The target is an RNase III domain-containing protein from flowering plants (Mesangiospermae), possibly just one domain of it.

Target sequence: MPSVCFTLFSVLLIASLPNFQGYATSDLHIRSSSPFSVALETLQKQLGYTFKSIHLLRRAMTHASFSEENNKALSILGANVIETAVSFQSLSKDIDISSKDLNLIIAEISKVESSCTGDASRLGLQKVVRVSPKTNSSAPSVVCGAFRAIFGAIAIDAANCDAAGKVFWDVHGAKLGVALPF

Starting minibinder, 91 residues: MKIILKFLSEKDLEEIESLAAKVAEAAKNNDDADQLEMEAEQLEQNIMVKINEYDNEDDKEEKKFVKRLADRFFNFLYDQLEELKKKKKKQ

Predicted complex (target, then binder):
């Protein structure tokens, strides 16, 4: 199928070309940053990770109510990154851990309303994630989806799931007795 | 085109057109991308809010289609602006 993006882009460009080349405005006045762009800069500092492709973080902070290109797929990858990071650490500490005990550890960290909400709240994601006017940005499913999507986005941006797992441990911290307390 | 005008005004389309031309000019001149990225983010938010406020179940699939077009257009602009940032950093 031809790309609908090219169709929209082509129509707009064709309609504008003869009239627009002379209308580009050179502005010397006040520059302003959008609140969303500022929030993404702040979030990168809190994560300790600077995106090469900032559009990945923008997508991670975009709920399905706002846009069709949203954080749902990134959240799936991010959940897998988190569970992989937990599994890897657990087996690295004890290769003889039972599958039952490993599943209990994974289930503990996968609790959406307790573990994910706490980390999301500390990062202030309820104030960053873009939602439609009718959607509650503080809802646990919304902020946890965004939290998980961060690690999916980092994995793609770095082309390295281990880099995303490291950021997860830095953010999640000492809850599992692995790092310095936060 | 008629589908898009159910959700967005001709003024909205003019703003989209103006931004695309500014990005094309910046790409030709290797200009700074930061201001244009901010403008793109603001315009995307305004456009998506307008599409989302359209509340007619008979047009649900058309609404989804127009949102996808807008998403792809803005992502194309962000990709162009990102390439400009990379070129400046390599210099």
């Amino acid at each position: 199928m031809p790309s609908v993006c090219f169709t929209l882009f082509s129509v707009l460009l064709i309609a504008s070309l003869p009239n627009f080349q002379g209308y580009a405005t050179s502005d010397l006045h006040i520059r302003s940053s959008s609140p969303f762009s500022v929030a993404l800069e702040t979030l990168q500092k809190q994560l300790g990770y600077t995106f090469k492709s900032i559009h990945l973080l923008r997508r991670a902070m975009t709920h399905a109510s706002f846009s069709e290109e949203n954080n749902k797929a990134l959240s799936i990858l991010g959940a897998n990154v988190i569970e992989t990071a937990v599994s890897f650490q657990s087996l690295s500490k004890d290769i003889d851990i039972s599958s039952k005990d490993l599943n209990l550890i994974i289930a503990e960290i996968s609790k959406v309303e307790s573990s994910c909400t706490g980390d999301a709240s500390r990062l202030g994601l309820q104030k960053v994630v873009r939602v439609s006017p009718k959607t509650n940005s503080s809802a646990p499913s919304v902020v946890c989806g965004a939290f998980r999507a961060i690690f999916g986005a980092i994995a793609i941006d770095a082309a390295n799931c281990d880099a995303a797992g490291k950021v997860f441990w830095d953010v999640h911290g000492a809850k599992l007795g692995v790092a310095l307390p936060f | 085109m008629k589908i898009i005008l159910k959700f967005l005004s001709e003024k909205d389309l003019e703003e989209i057109e103006s931004l695309a031309a500014k990005v094309a000019e910046a790409a030709k001149n290797n200009d700074d991308a930061d201001q244009l990225e901010m403008e793109a983010e603001q315009l995307e938010q305004n456009i998506m809010v307008k599409i989302n406020e359209y509340d007619n179940e008979d047009d649900k699939e058309e609404k989804k289609f127009v949102k996808r077009l807008a998403d792809r257009f803005f992502n194309f602009l962000y990709d162009q602006l990102e390439e400009l940032k990379k070129k400046k950093k390599k210099q």

The site spans helices and loops, including target Phe36 and Ser37, Ile54 through Arg59, Ser65 through Glu69, and Arg130 through Lys134. Every structure and binding effect described here is computed, not measured. Each step makes replacements in the best design so far, called the template. The starting design has no reliable placement on the target.

## Step 1: positions 45, 69 and 71

The replacements are Gln45 to Glu in binder helix 3, and Leu69 to Ile and Asp71 to Glu in helix 4. When they are introduced, the predicted complex is weaker. Neither design docks convincingly, so contacts cannot explain why.

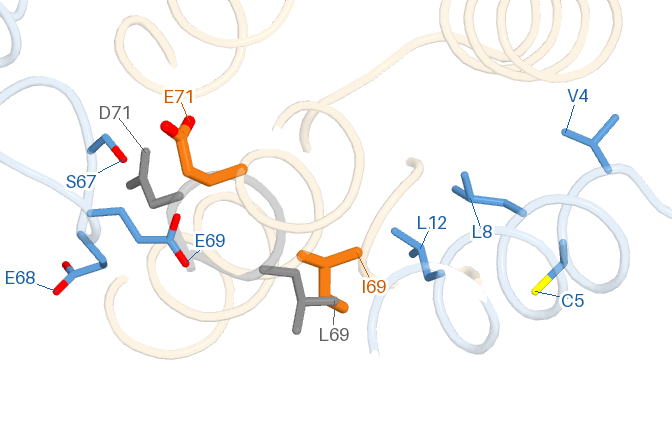
Asp71 to Glu and Leu69 to Ile near target Leu8 and Glu69, with old side chains gray, new ones orange and target residues blue. Each close-up shows one of several predicted models, with close polar atoms joined by dashes; the discussion ignores those that don't recur across predictions.

## Step 2: positions 22 and 55

The short version for Lys22 to Asn in helix 2 and Asp55 to Glu in a loop: likely no change in predicted binding. The binder's placement remains uncertain, and the starting design stays the template.

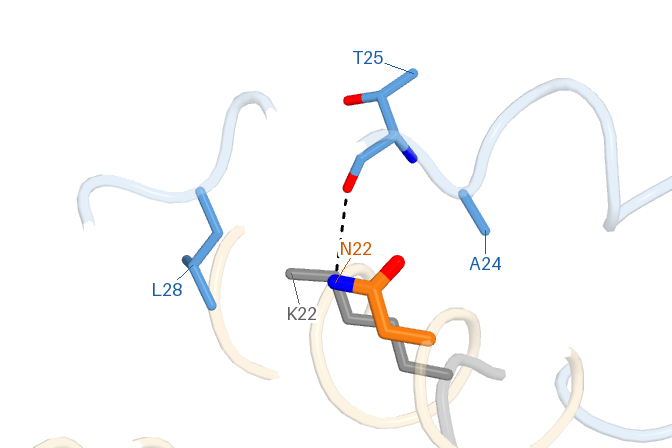
Lys22 to Asn near target Ala24, Thr25 and Leu28.

## Step 3: positions 42 and 49

Gln42 to Lys and Val49 to Asp both fall in helix 3. Swapped into the template, they greatly boost predicted binding and are carried forward. The binder now has a defined pose, with Asp49 against target Pro133 and Lys42 lacking a consistent partner. An acid may suit a target loop bearing Arg130 and Lys134, but neither replacement is tested alone.

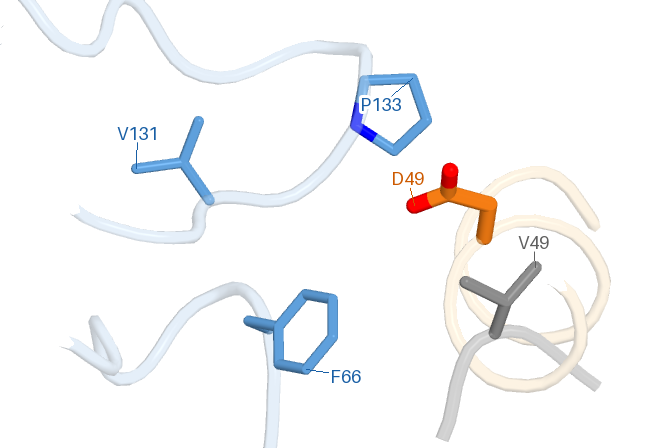
Val49 to Asp near target Phe66, Val131 and Pro133.

## Step 4: positions 52 and 78

Asn52 to Lys removes an amide that hydrogen-bonds to the backbone of target Ser65 and Phe66 and rests on Ser132. Tyr78 to Met removes a ring lying against target Arg58. Per the model, the pair probably lowers affinity sharply. No reliable pose survives, plausibly because lysine cannot reproduce the short amide's geometry, methionine cannot match the ring's packing, or both.

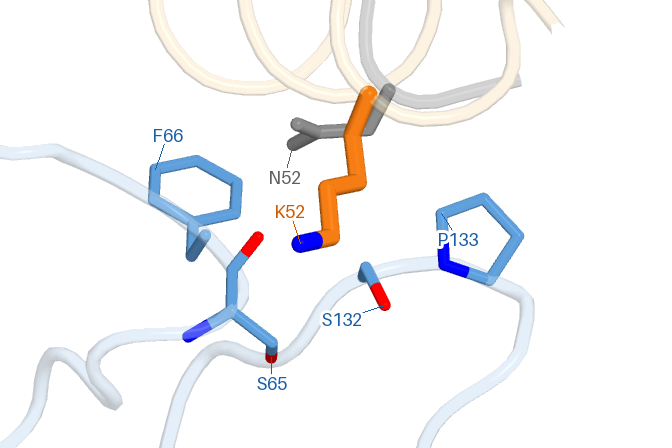
Asn52 to Lys, overlaid on the earlier pose, near target Ser65, Phe66 and Ser132.

## Step 5: positions 17 and 70

Glu17 to Arg changes a helix 2 residue grazing target Val4 and Thr7, while Ala70 to Val changes one without stable contact. For this binder, the pair helps predicted binding and joins the template. The pose moves: Arg17 lies against target Leu17, Val70 has no regular partner, and binder Lys67 loses its salt bridge to target Glu68. Arginine's long aliphatic stem may suit that nonpolar patch, though Val70 could contribute indirectly.

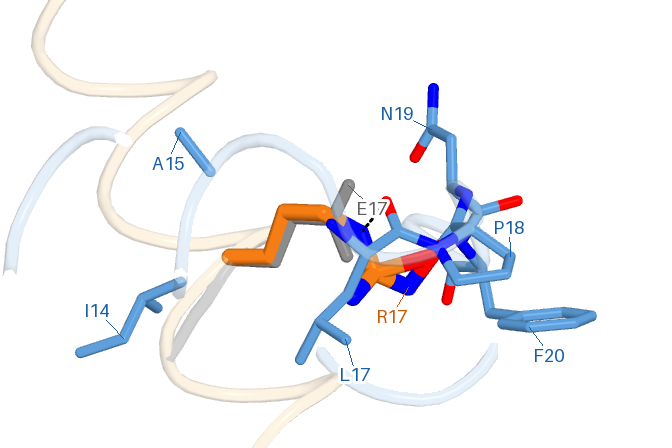
Glu17 to Arg near target Ala15 and Leu17, with the old binder overlaid on the new pose.

## Step 6: positions 69 and 78

Leu69 to Phe alters a contact with target Phe6, and Tyr78 to Ser alters contacts with target His55 and Arg58. The variant's modelled binding underperforms the template. In a shifted pose, Phe69 meets target Cys5 and Leu8, Ser78 only skims its partners, and binder Glu37 loses its salt bridge to target Arg58. Serine is probably too small to stand in for the ring.

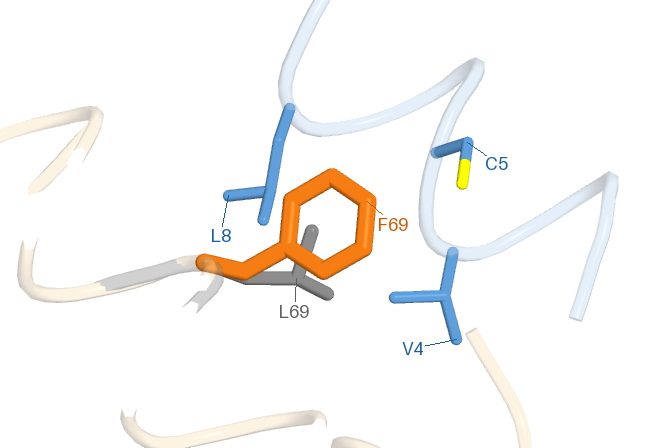
Leu69 to Phe near target Cys5 and Leu8, with the old binder overlaid on the new pose.

## Step 7: positions 42 and 65

Lys42 to Ile changes a residue brushing target Ile30, and Phe65 to Glu one without lasting contact. With both introduced, the predicted complex is about as tight as before. Neither new residue engages the target, suggesting peripheral roles, although the pose moves and binder Glu41 leaves target Phe36.

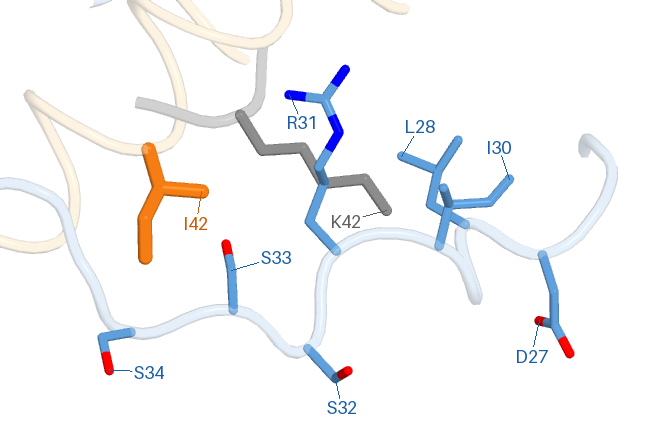
Lys42 to Ile near target Ile30 and Ser33.

## Step 8: positions 37 and 69

Glu37 to Asp shortens an acid paired with target Arg58, and Leu69 to Ile reshapes the side chain on target Phe6. The prediction in short: likely worse binding. The binder shifts, Asp37 has no dependable contact, and Ile69 meets target Leu8. Lost reach to the arginine is a plausible cause, as is isoleucine's different branching.

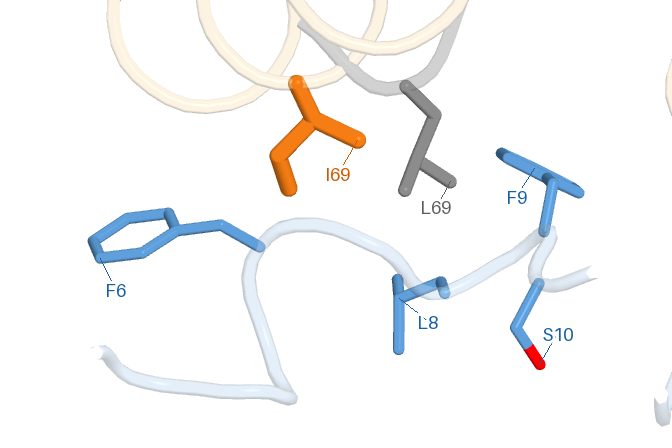
Leu69 to Ile near target Phe6 and Leu8.

## Step 9: positions 14 and 17

Glu14 to Lys and Arg17 to Lys replace residues resting on target Phe20 and Leu17, respectively. Swapped in, they leave computed binding essentially unaltered and are not kept. Both contacts disappear as the pose moves, suggesting that neither is essential.

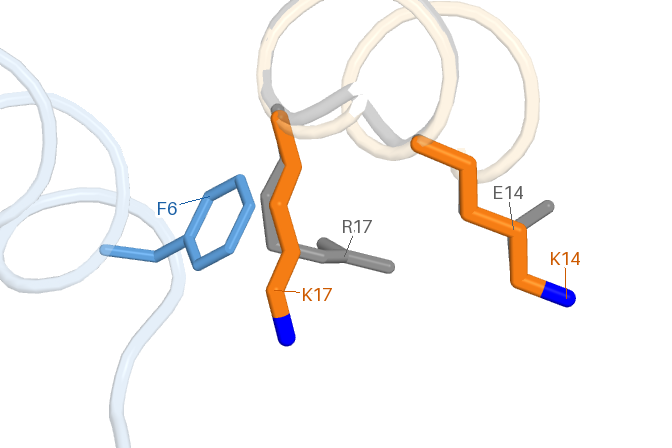
Arg17 to Lys and Glu14 to Lys with target Phe6, the old binder overlaid on the new pose.

## Step 10: positions 11, 41 and 75

The replacements are Lys11 to Ala, Glu41 to Asp and Asn75 to Arg. Lys11 has no consistent partner, and Asn75 hydrogen-bonds to target Glu69. Glu41 packs against target Phe36 and Ser37, hydrogen-bonds to that serine and pairs with target Arg58. Per the model, the trio probably boosts affinity, and it joins the template.

Asp41 keeps the hydrogen bonds and salt bridge, while Ala11 stays uninvolved. Arg75 packs against target His55 and Glu69 and forms a salt bridge with the latter, which may outweigh repulsion from target Arg59. Target Arg58 trades its bridge with binder Glu37 for one with Glu44 and gains a hydrogen bond with binder Tyr78. No single replacement can be credited.

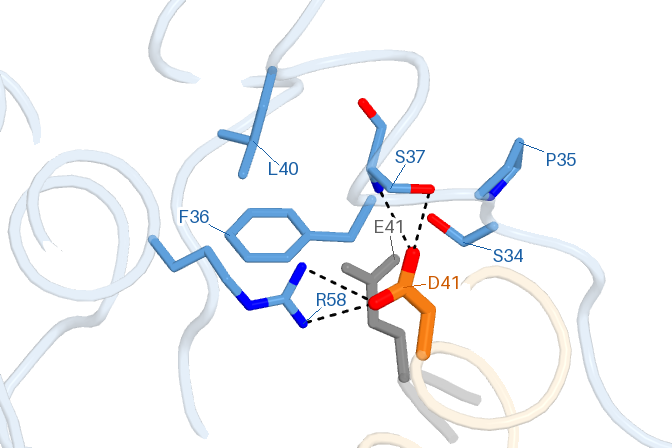
Glu41 to Asp near target Phe36, Ser37 and Arg58.

## Step 11: positions 15, 46 and 71

This step combines Glu15 to Trp, Asn46 to Glu and Asp71 to Gln. Only Asp71 has steady contacts, hydrogen-bonding to target Ser67 and the backbone of Glu68 and Glu69. For this binder, the set is predicted to hinder binding. Gln71 relieves a like-charge contact with target Glu69 but loses the bond to its backbone, and binder Arg75 stops packing there as the pose shifts. These losses may outweigh binder Met38's new contact with target Pro35.

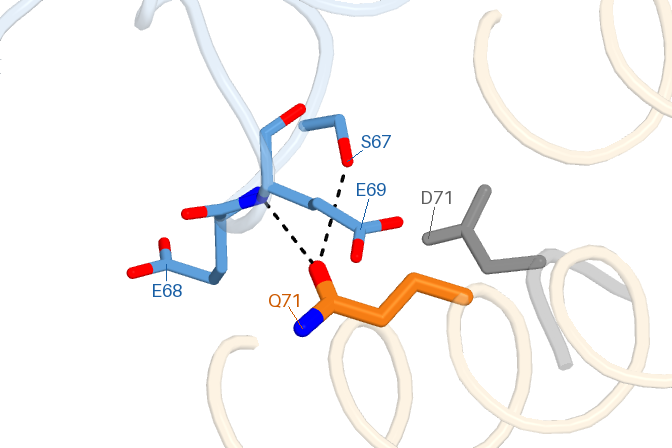
Asp71 to Gln near target Ser67, Glu68 and Glu69.

## Step 12: positions 72 and 75

Arg72 to Tyr changes a residue grazing target Val4 and Glu69, and Arg75 to Glu reverses the charge paired with that glutamate. The variant's predicted binding falls short of the template's. In the altered pose, Tyr72 only brushes target Glu69, while Glu75 sets a negative charge beside it. Trading attraction for repulsion is the likely cost.

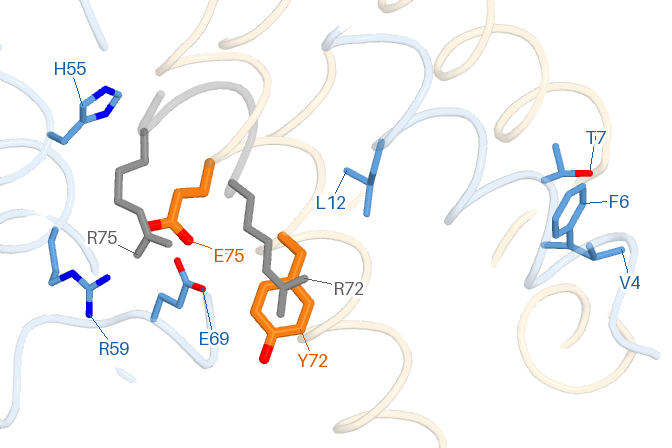
Arg75 to Glu and Arg72 to Tyr near target His55, Arg59 and Glu69.

## Step 13: positions 1, 71 and 72

Met1 to Leu, Asp71 to Trp and Arg72 to Asn replace an unengaged terminus, the acid bonded to the target's Ser67 loop, and a marginal contact. Once they are introduced, the modelled complex is weaker. Leu1 and Asn72 make only glancing contacts, and Trp71 lies on target Ser67 and Glu69 without hydrogen bonds. The shifted binder gains an Arg68 salt bridge to target Glu69 and an Arg75 hydrogen bond to target His55, apparently too little to compensate.

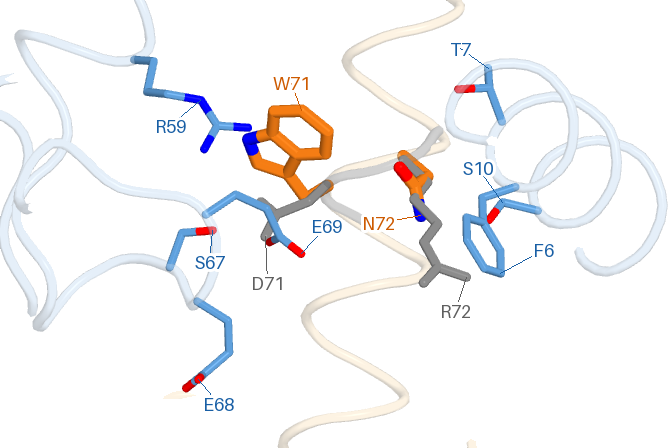
Asp71 to Trp and Arg72 to Asn near target Phe6, Ser67 and Glu69.

## Step 14: positions 53 and 72

Glu53 to Ser trims a residue resting on target Pro133, and Arg72 to Lys changes one skimming target Val4 and Glu69. In short, the model expects no real change in binding, and the template stands. Ser53 now just grazes the proline, Lys72 grazes the glutamate, and binder Lys67 loses its hydrogen bond to the target Ser65 backbone. These contacts look dispensable.

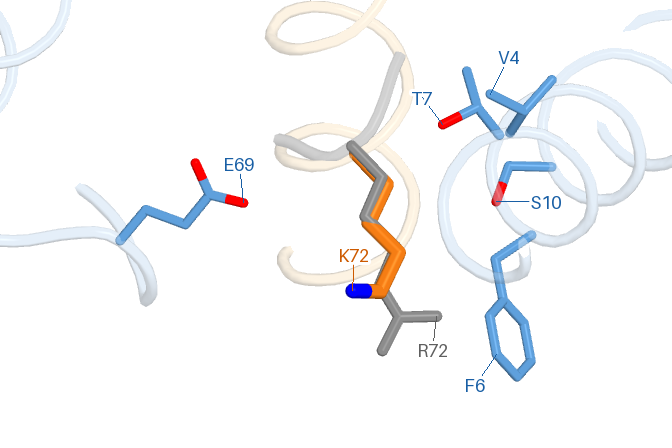
Arg72 to Lys near target Val4 and Glu69.

## Step 15: positions 1 and 75

Met1 to Leu returns with Arg75 to Leu, which replaces the partner of target His55 and Glu69. Placed in the template, they impair predicted binding. Leu1 has no stable contact, and Leu75 scarcely reaches either partner. The lost salt bridge and packing probably matter most, despite a new hydrogen bond from binder Asp79 to target His55 in the shifted pose.

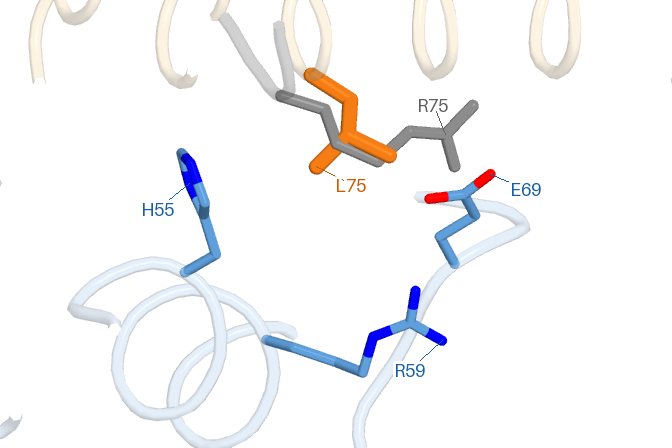
Arg75 to Leu near target His55, Arg59 and Glu69.

## Step 16: positions 46 and 67

Asn46 to Trp enlarges an unengaged residue, and Lys67 to Leu removes the amine bonded to the target Ser65 backbone. Per the model, they probably lower affinity. The pose moves, Trp46 finds no partner, Leu67 brushes target Phe66 and Glu68, and binder Met48 meets target Ser67. Step 14 loses the same hydrogen bond without evident cost, so that loss alone does not explain this result.

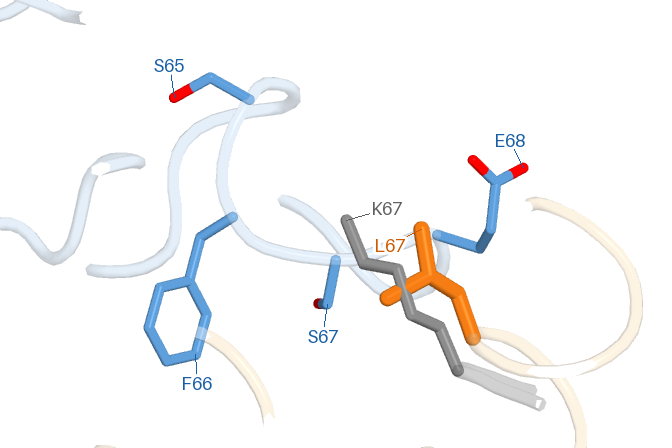
Lys67 to Leu near target Ser65, Phe66 and Glu68.

## Step 17: positions 14 and 65

Glu14 to Arg changes a residue lightly touching target Phe20, and Phe65 to Tyr one without a regular partner. The variant's predicted binding parallels the template, which is retained. The pose shifts, but neither new residue engages, consistent with the tolerance seen in steps 7 and 9.

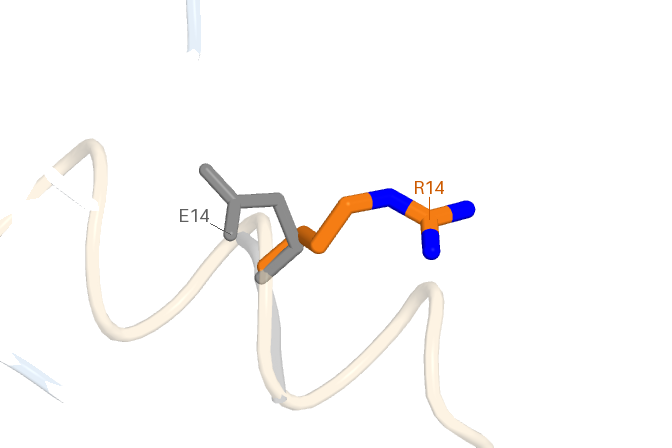
Glu14 to Arg, with the old binder overlaid on the new pose and no target residue close enough to draw.

## The resulting design

The best design comes from step 10 and carries Lys11 to Ala, Glu17 to Arg, Glu41 to Asp, Gln42 to Lys, Val49 to Asp, Ala70 to Val and Asn75 to Arg. Its predicted binding is far better than the start's, and its interface is confidently modelled.

Final sequence: MKIILKFLSEADLEEIRSLAAKVAEAAKNNDDADQLEMEADKLEQNIMDKINEYDNEDDKEEKKFVKRLVDRFFRFLYDQLEELKKKKKKQ

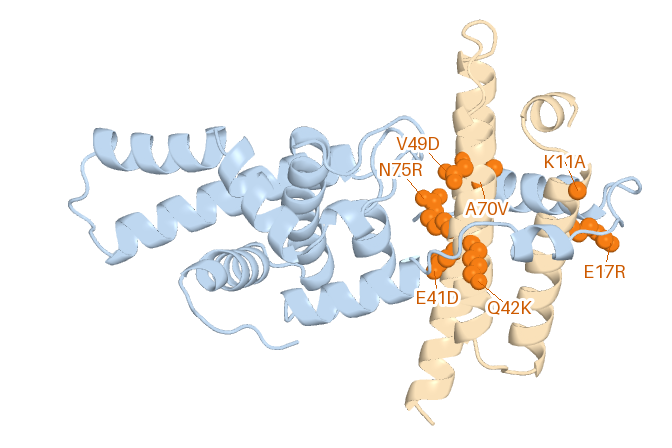
The final complex, with the target pale blue, the binder pale orange and side chains that differ from the start as orange spheres.

## What the predictions favor

The predictions favor a largely polar interface on binder helices 3 and 4, though grouped replacements leave each preference an inference. Helix 3 offers acids at 41 and 44 to target Arg58, with Asp41 also bonding to target Ser37 and Glu44 to target Arg130. Gln45 and Met48 cover target Phe66, Asp49 meets target Pro133, and Asn52's short amide holds the target backbone at Ser65 and Phe66.

On helix 4, the favored residues are a compact hydrogen-bonding aspartate at 71 for target Ser67 through Glu69, an arginine at 75 for target Glu69, and a tyrosine ring at 78 against target Arg58. Lys67 and Leu69 are worth keeping, on less clear evidence, while binder positions 14, 42, 53 and 65 appear tolerant. The predictions argue against lysine at 52, larger side chains at 71, an acid or leucine at 75, and removing the ring at 78.